Target, Tetratricopeptide repeat protein from Roseateles: MEPGDYYMLGSLRMREAKLESAAQCFEHDIALASKTGTYYFLGSSAIRLADLMLRLNNPSRAKEVMALVDDETGEYIDGAGFRTKAVLLREAEEQLIHRPSAE

Starting nanobody, numbered sequentially along the chain: QVQLQESGGGLVQAGGSLRLSCAASGNGVDFKTVGWYRQAPGKERELVASILANILTNYADSVKGRFTISRDNAKNTVYLQMNSLKPEDTAVYYCAAKERPLYGNPEEMMRKMDYWGQGTQVTVSS

Here is the predicted structure of the unmutated complex.
């Protein structure tokens, strides 16, 4: 499996609304970067994985993967409506705040 | 001001083990990239292992399977577990860190590191 193949497959699974399958694809792309030393898709996979993790209510994982992305790189907004790193981090922190029952 | 302090070096017989620690002190900076480098007398400093965001680890070919880099964020400390040590591992070991994620070319990564420890000697006898 070449670097980028899982990124493309994950992107297809997102278009098909198969969110958990898409997340698994981006996880594989990130892991493959470490094994191959090829980092071209790492930032894109990490940002898309973080967005998916927030949609799946896993803000801790979202924060972990966003640490792979330089702040400047993570601020690009593409025309497909993907959120930037700063926006995703803000949402992750909001999800992590435990909201006790009203008293 | 951030400071890095290595510890855990020493003299060990071949086949033995050591665990190096790199403690960061100062204003609570979260380093995304931490690396261990080593320099033997008369040789250039080389990357031994690096860890990015507690997710991606990389190792020099000469240490794969023997050394493990790990990180304890609560203690702001990075470790290098060195097993099956060889005389060729004799060197001064340095930790280095950068706030931003670094990956790719090891030589370029070394030049972009912002913080360096003072080094700890590891000597492996036959």
């Amino acid at each position: 499996m070449e670097p980028g193949d899982y990124y493309m497959l994950g992107s297809l699974r997102m278009r098909e609304a198969k969110l958990e399958s898409a997340a698994q694809c981006f996880e594989h792309d990130i892991a493959l970067a470490s094994k191959t030393g090829t980092y071209y898709f790492l930032g894109s996979s990490a940002i898309r994985l973080a967005d998916l993790m927030l949609r799946l209510n896993n803000p801790s994982r979202a924060k972990e993967v966003m640490a792979l992305v330089d702040d400047e790189t993570g601020e690009y907004i593409d025309g497909a409506g993907f959120r930037t790193k700063a926006v995703l981090l803000r949402e992750a922190e909001e999800q992590l705040i435990h909201r006790p029952s009203a008293e | 001001q951030v400071q890095l302090q290595e510890s855990g070096g020493g003299l060990v017989q071949a086949g033995g083990s050591l665990r190096l620690s790199c403690a960061a002190s100062g204003n609570g900076v979260d380093f995304k990239t931490v690396g261990w480098y080593r320099q033997a007398p008369g040789k250039e400093r080389e990357l031994v292992a690096s860890i990015l965001a507690n997710i991606l680890t990389n190792y020099a070919d000469s240490v794969k399977g023997r050394f493990t880099i790990s990180r304890d964020n609560a203690k702001n400390t990075v470790y290098l577990q060195m097993n099956s040590l060889k005389p060729e591992d004799t060197a001064v070991y340095y930790c280095a860190a950068k706030e931003r994620p670094l990956y790719g070319n090891p030589e370029e990564m070394m030049r972009k590191m912002d913080y360096w420890g003072q080094g700890t000697q590891v000597t492996v006898s036959s």

All structures and binding effects described here are computed predictions, and none has been measured.

## Variant 1: Tyr103Trp

In the binder's CDR3, Tyr103 rests against target Tyr39 and Leu42, and Tyr103Trp enlarges its ring. The predicted effect is negative, so the starting design remains the incumbent. The variant has no reliable pose from which to read contacts, though the added bulk or the missing hydroxyl could be responsible.

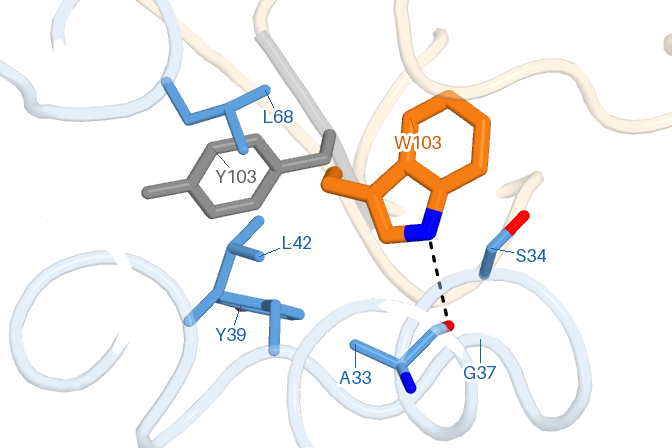
Tyr103Trp near target Tyr39, Leu42 and Leu68, with the old side chain gray, the new one orange and target residues blue. These views use one predicted model apiece and draw its polar contacts as dashes; the discussion ignores those that don't recur across predictions.

## Variant 2: Ile55Asp

Ile55Asp puts a carboxylate in CDR2, where isoleucine touches target Glu64, Val65 and Leu68. This has a strongly negative predicted effect. No dependable complex emerges, plausibly because aspartate gives up hydrophobic contact and brings a like charge close to Glu64.

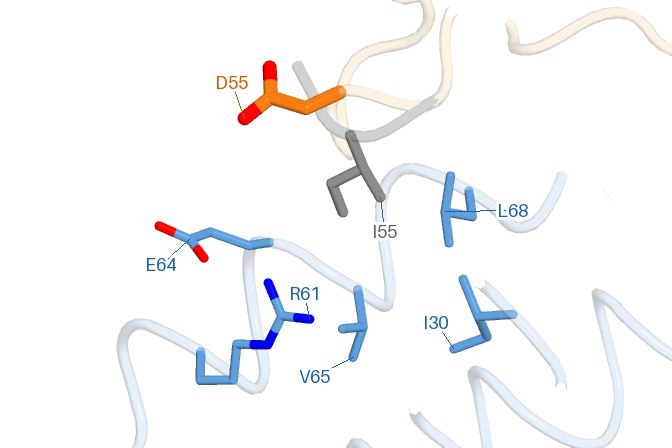
Ile55Asp laid onto the incumbent's pose, beside target Glu64, Val65 and Leu68.

## Variant 3: Tyr103Leu

Tyr103Leu replaces the CDR3 ring lying against target Tyr39 and Leu42 with an aliphatic side chain. The prediction is strongly negative, and the binder's placement becomes uncertain. Hydrophobicity alone seems insufficient at this position.

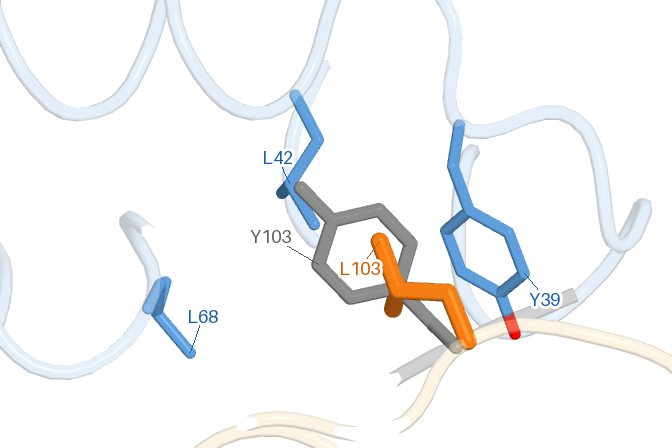
Tyr103Leu with target Tyr39, Leu42 and Leu68.

## Variant 4: Gly104Glu

Gly104 in CDR3 only grazes target Tyr39, and Gly104Glu gives it a long, acidic side chain. The computed effect is negative. Without a trustworthy pose the cause is open, but the loop may need glycine's small size or backbone freedom.

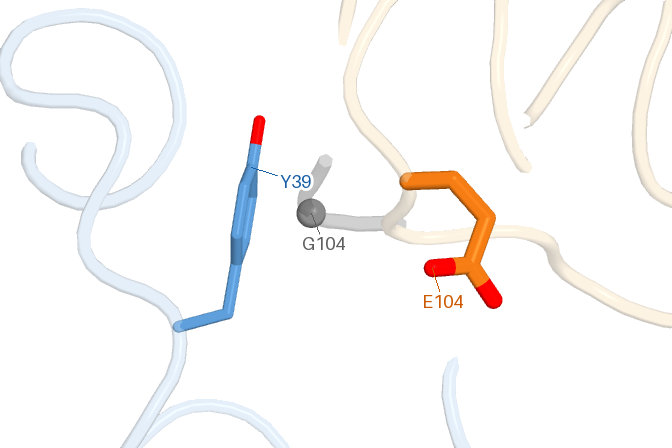
Gly104Glu beside target Tyr39.

## Variant 5: Pro101Trp

Pro101Trp places a bulky indole in CDR3, where proline sits against target Leu68, Val69 and Asp70. A large negative effect is predicted, with no convincing bound arrangement. The site probably has room only for a compact residue.

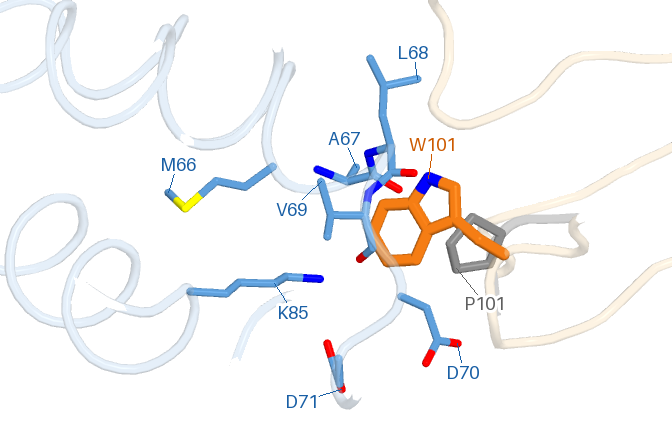
Pro101Trp laid onto the incumbent's pose, near target Leu68, Val69 and Asp70.

## Variant 6: Leu56Met

Leu56 in CDR2 contacts target Ser34, Leu42 and Leu68, and Leu56Met makes it longer and unbranched. Predicted binding is essentially unchanged, and the incumbent keeps leucine. Methionine retains those partners and also reaches target Tyr39. The patch appears to accept either aliphatic side chain, with no evident reward for extra reach.

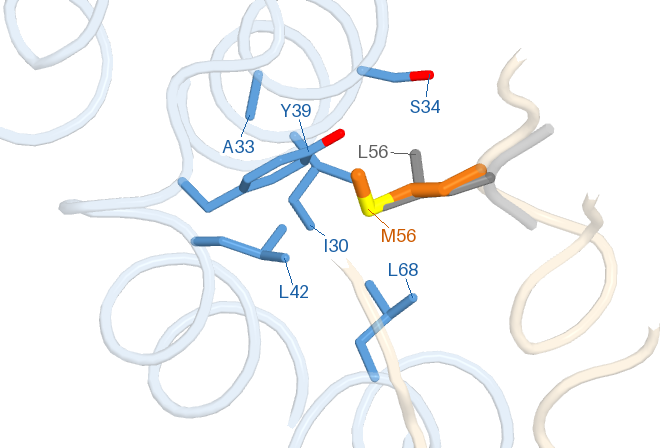
Leu56Met among target Ser34, Tyr39, Leu42 and Leu68.

## Variant 7: Gly104Leu

Gly104Leu adds a hydrophobic side chain to the CDR3 glycine that brushes target Tyr39. Here the predicted effect is negative. Leucine finds no lasting partner on the target. Nearby, binder Tyr103 gains a hydrogen bond to the backbone of target Leu68, while binder Pro101 loses target Val69. The substitution seems to disturb the loop without contributing contact of its own.

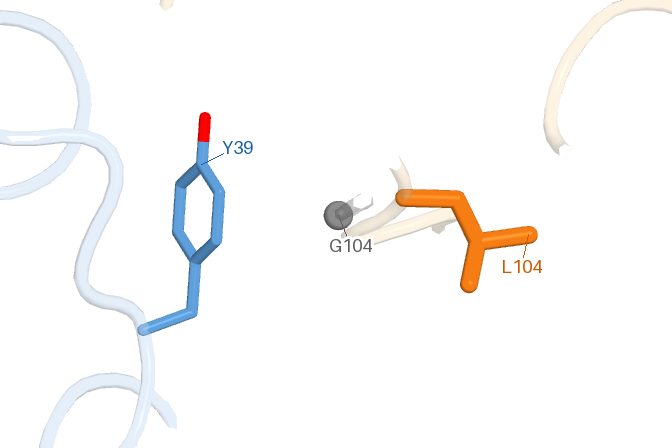
Gly104Leu beside target Tyr39.

## Variant 8: Tyr103Gly

Tyr103Gly removes the CDR3 side chain that meets target Tyr39 and Leu42. The modelled effect is strongly negative, and no pose can be trusted. Glycine offers neither side-chain packing nor a polar group, and next to Gly104 it may leave the loop too mobile.

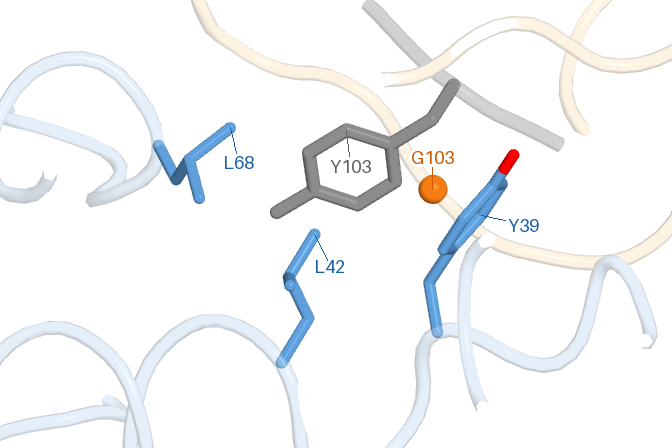
Tyr103Gly with target Tyr39, Leu42 and Leu68.

## Variant 9: Tyr103Ser

Tyr103Ser trades the same ring, which lies on target Tyr39 and Leu42, for a short side chain bearing a hydroxyl. The predicted effect is strongly positive, and this variant becomes the incumbent.

Ser103 hydrogen-bonds to the backbone of target Tyr39. In CDR2, Leu52 now touches that tyrosine, while Asn58 bonds to the backbone of target Ser34 and rests on Gly37. Binder Lys32, Ile55 and Pro101 lose contact with target Ala67, Val65 and Val69, respectively. The binder thus appears to settle toward the target loop around Tyr39. A hydroxyl held close to the main chain probably suits that loop's accessible backbone, which would explain why tryptophan, leucine and glycine bring no such benefit.

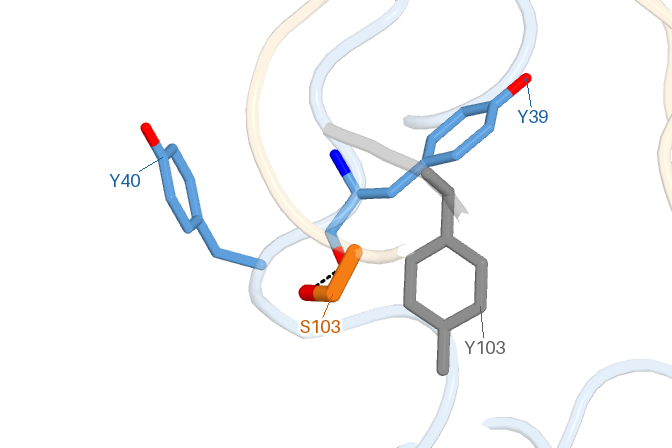
Tyr103Ser with the previous binder laid onto the new pose, beside target Tyr39 and Tyr40.

## Variant 10: Ala53Gly

With Ser103 carried forward, Ala53Gly strips the methyl group from a CDR2 residue touching target Ala67. The prediction turns sharply negative, with no well-defined complex. Loss of a snug hydrophobic contact, a looser CDR2, or both could account for it.

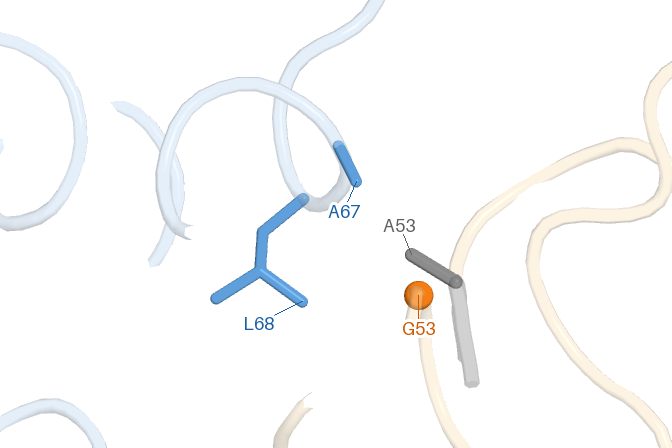
Ala53Gly near target Ala67 and Leu68.

## Variant 11: Gly104Asn

In the incumbent, CDR3's Gly104 shares a main-chain hydrogen bond with target Tyr39. Gly104Asn adds a short amide there. Its predicted effect is strongly negative. The pose is unreliable, but a side chain could well obstruct the close approach of the two backbones.

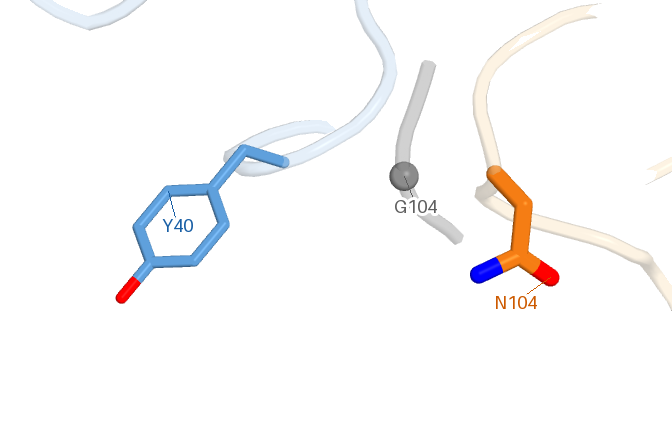
Gly104Asn beside target Tyr40.

## Variant 12: Pro101Val

Pro101Val exchanges the CDR3 proline, now against target Leu68 and Asp70, for a small branched residue. A positive effect is predicted, so Val101 joins Ser103 in the incumbent.

Valine keeps the contact with Leu68 but not Asp70. In CDR2, Leu56 reaches target Ile30 and Asn58 adds a hydrogen bond to the backbone of target Lys35, while Leu52 leaves target Leu68. Releasing proline's constraint while staying compact and hydrophobic may let both binder loops seat better.

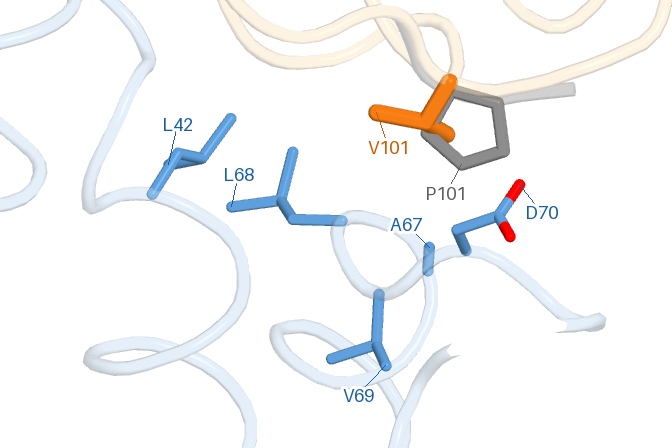
Pro101Val near target Leu68, Val69 and Asp70.

## Variant 13: Leu56Phe

Leu56Phe brings an aromatic ring to the CDR2 position surrounded by target Ile30, Ser34, Tyr39, Leu42 and Leu68. The computed effect is large and negative. Phenylalanine keeps these neighbours and adds target Ala33, but binder Val101 loses Leu68. The hydrogen bonds from binder Asn58 to target Lys35 and from binder Ser103 to target Tyr39 also disappear. Unlike pliable methionine, the rigid ring probably wedges the surfaces apart.

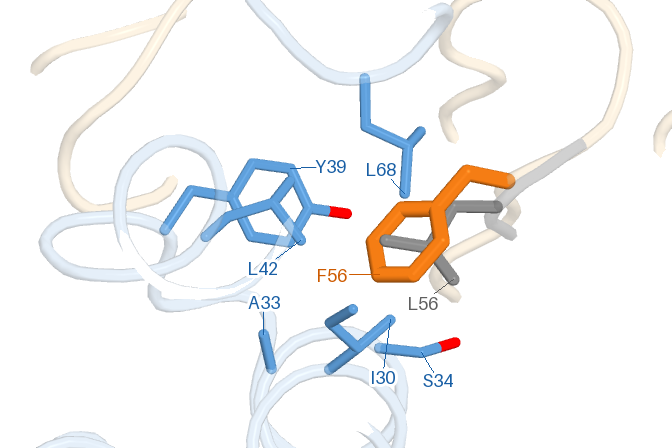
Leu56Phe among target Ile30, Ala33, Ser34, Tyr39, Leu42 and Leu68.

## Variant 14: Pro106Leu

Pro106 in CDR3 lies against target Gly37, and Pro106Leu frees its backbone amide while extending the side chain. The effect on predicted binding is negative.

Leucine makes a main-chain hydrogen bond with Gly37 and touches both it and target Tyr39. Binder Ala53 gains target Leu68, binder Leu102 gains Tyr39, and the backbone of binder Val101 bonds to target Asp70. However, binder Asn58 loses its bond to target Lys35 and its contact with Gly37, and binder Arg100 stops packing against target Glu72. These mixed changes do not clearly explain the result.

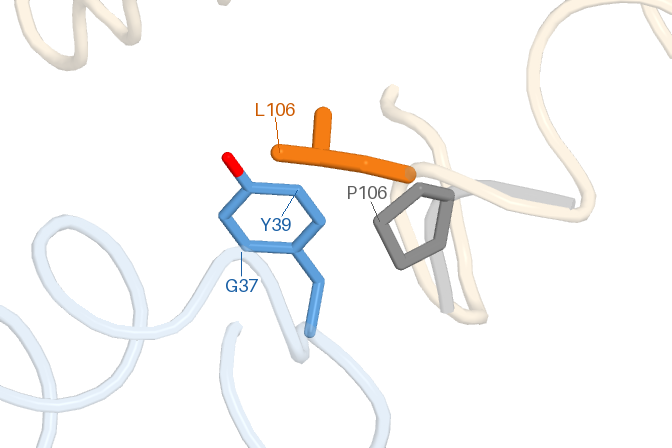
Pro106Leu beside target Gly37 and Tyr39.

## Variant 15: Gly104Gln

Gly104Gln attaches a long, neutral amide where the CDR3 backbone bonds to that of target Tyr39. The prediction is strongly negative and yields no credible pose. Acidic, hydrophobic and neutral polar replacements have all fallen short, suggesting that the difficulty is having a side chain at all.

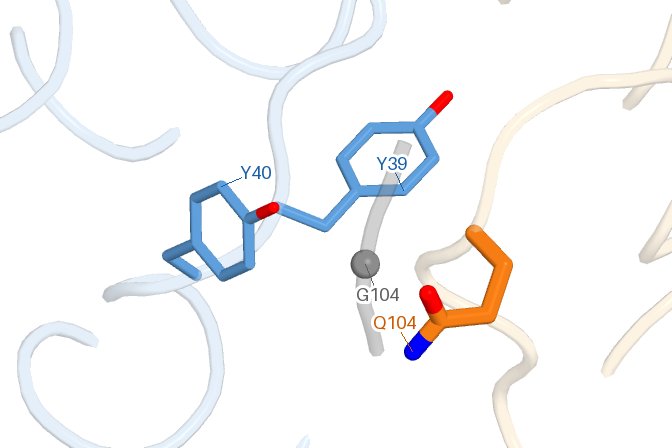
Gly104Gln near target Tyr39 and Tyr40.

## Variant 16: Lys32Leu

Lys32Leu removes a positive charge from CDR1, at a residue with no persistent target contact in the incumbent. A strongly negative effect is predicted, and the binder's position is left in doubt. Direct contacts do not account for this. Lysine might support the binder's loops or offer longer-range attraction to acidic target residues.

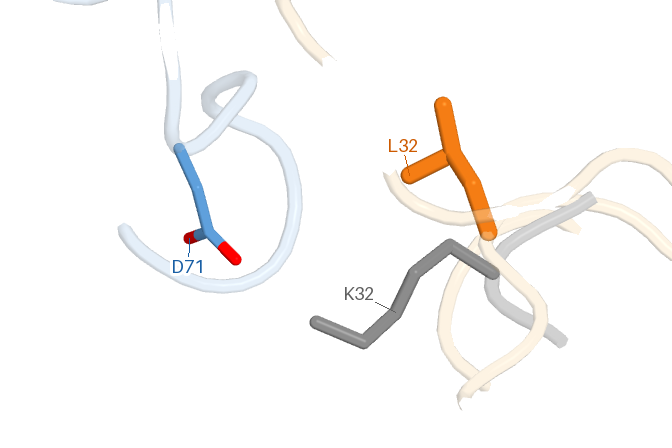
Lys32Leu laid onto the incumbent's pose, with target Asp71.

## The resulting design

The best design overall carries Tyr103Ser and Pro101Val. Its predicted binding is far better than that of the starting nanobody, and its interface is modelled with confidence.

Final sequence: QVQLQESGGGLVQAGGSLRLSCAASGNGVDFKTVGWYRQAPGKERELVASILANILTNYADSVKGRFTISRDNAKNTVYLQMNSLKPEDTAVYYCAAKERVLSGNPEEMMRKMDYWGQGTQVTVSS

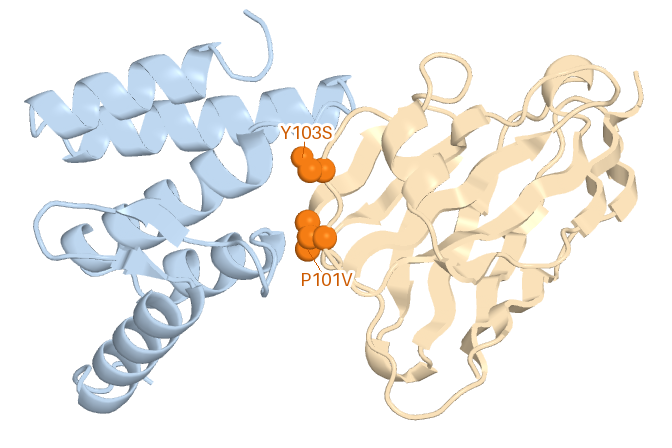
The whole final complex, with the target pale blue, the binder pale orange and the side chains from Pro101Val and Tyr103Ser as orange spheres.

## What this target wants

The predictions favor a binder that hydrogen-bonds to the target's backbone between Ser34 and Tyr39. Binder Thr57 and Asn58 engage the Ser34 end, while a small hydroxyl side chain at 103 and glycine at 104 engage Tyr39. Binder Leu52 and Met109 also lie against that tyrosine, and Pro106 covers target Gly37. Binder Asn105 and Glu108 bond to target Tyr40, and Arg100 forms salt bridges with target Asp70 and Glu72, although no substitution tests these pairings.

On the hydrophobic surface around target Leu42, Ala67 and Leu68, the predictions prefer modest aliphatic side chains: alanine at binder position 53, leucine at 56 (methionine is comparable in the starting design) and valine at 101. They also favor keeping binder Lys32 and Pro106. They argue against aromatic bulk at 56 or 101, aspartate at 55, glycine at 53, tryptophan, leucine or glycine at 103, and every side chain tried at 104.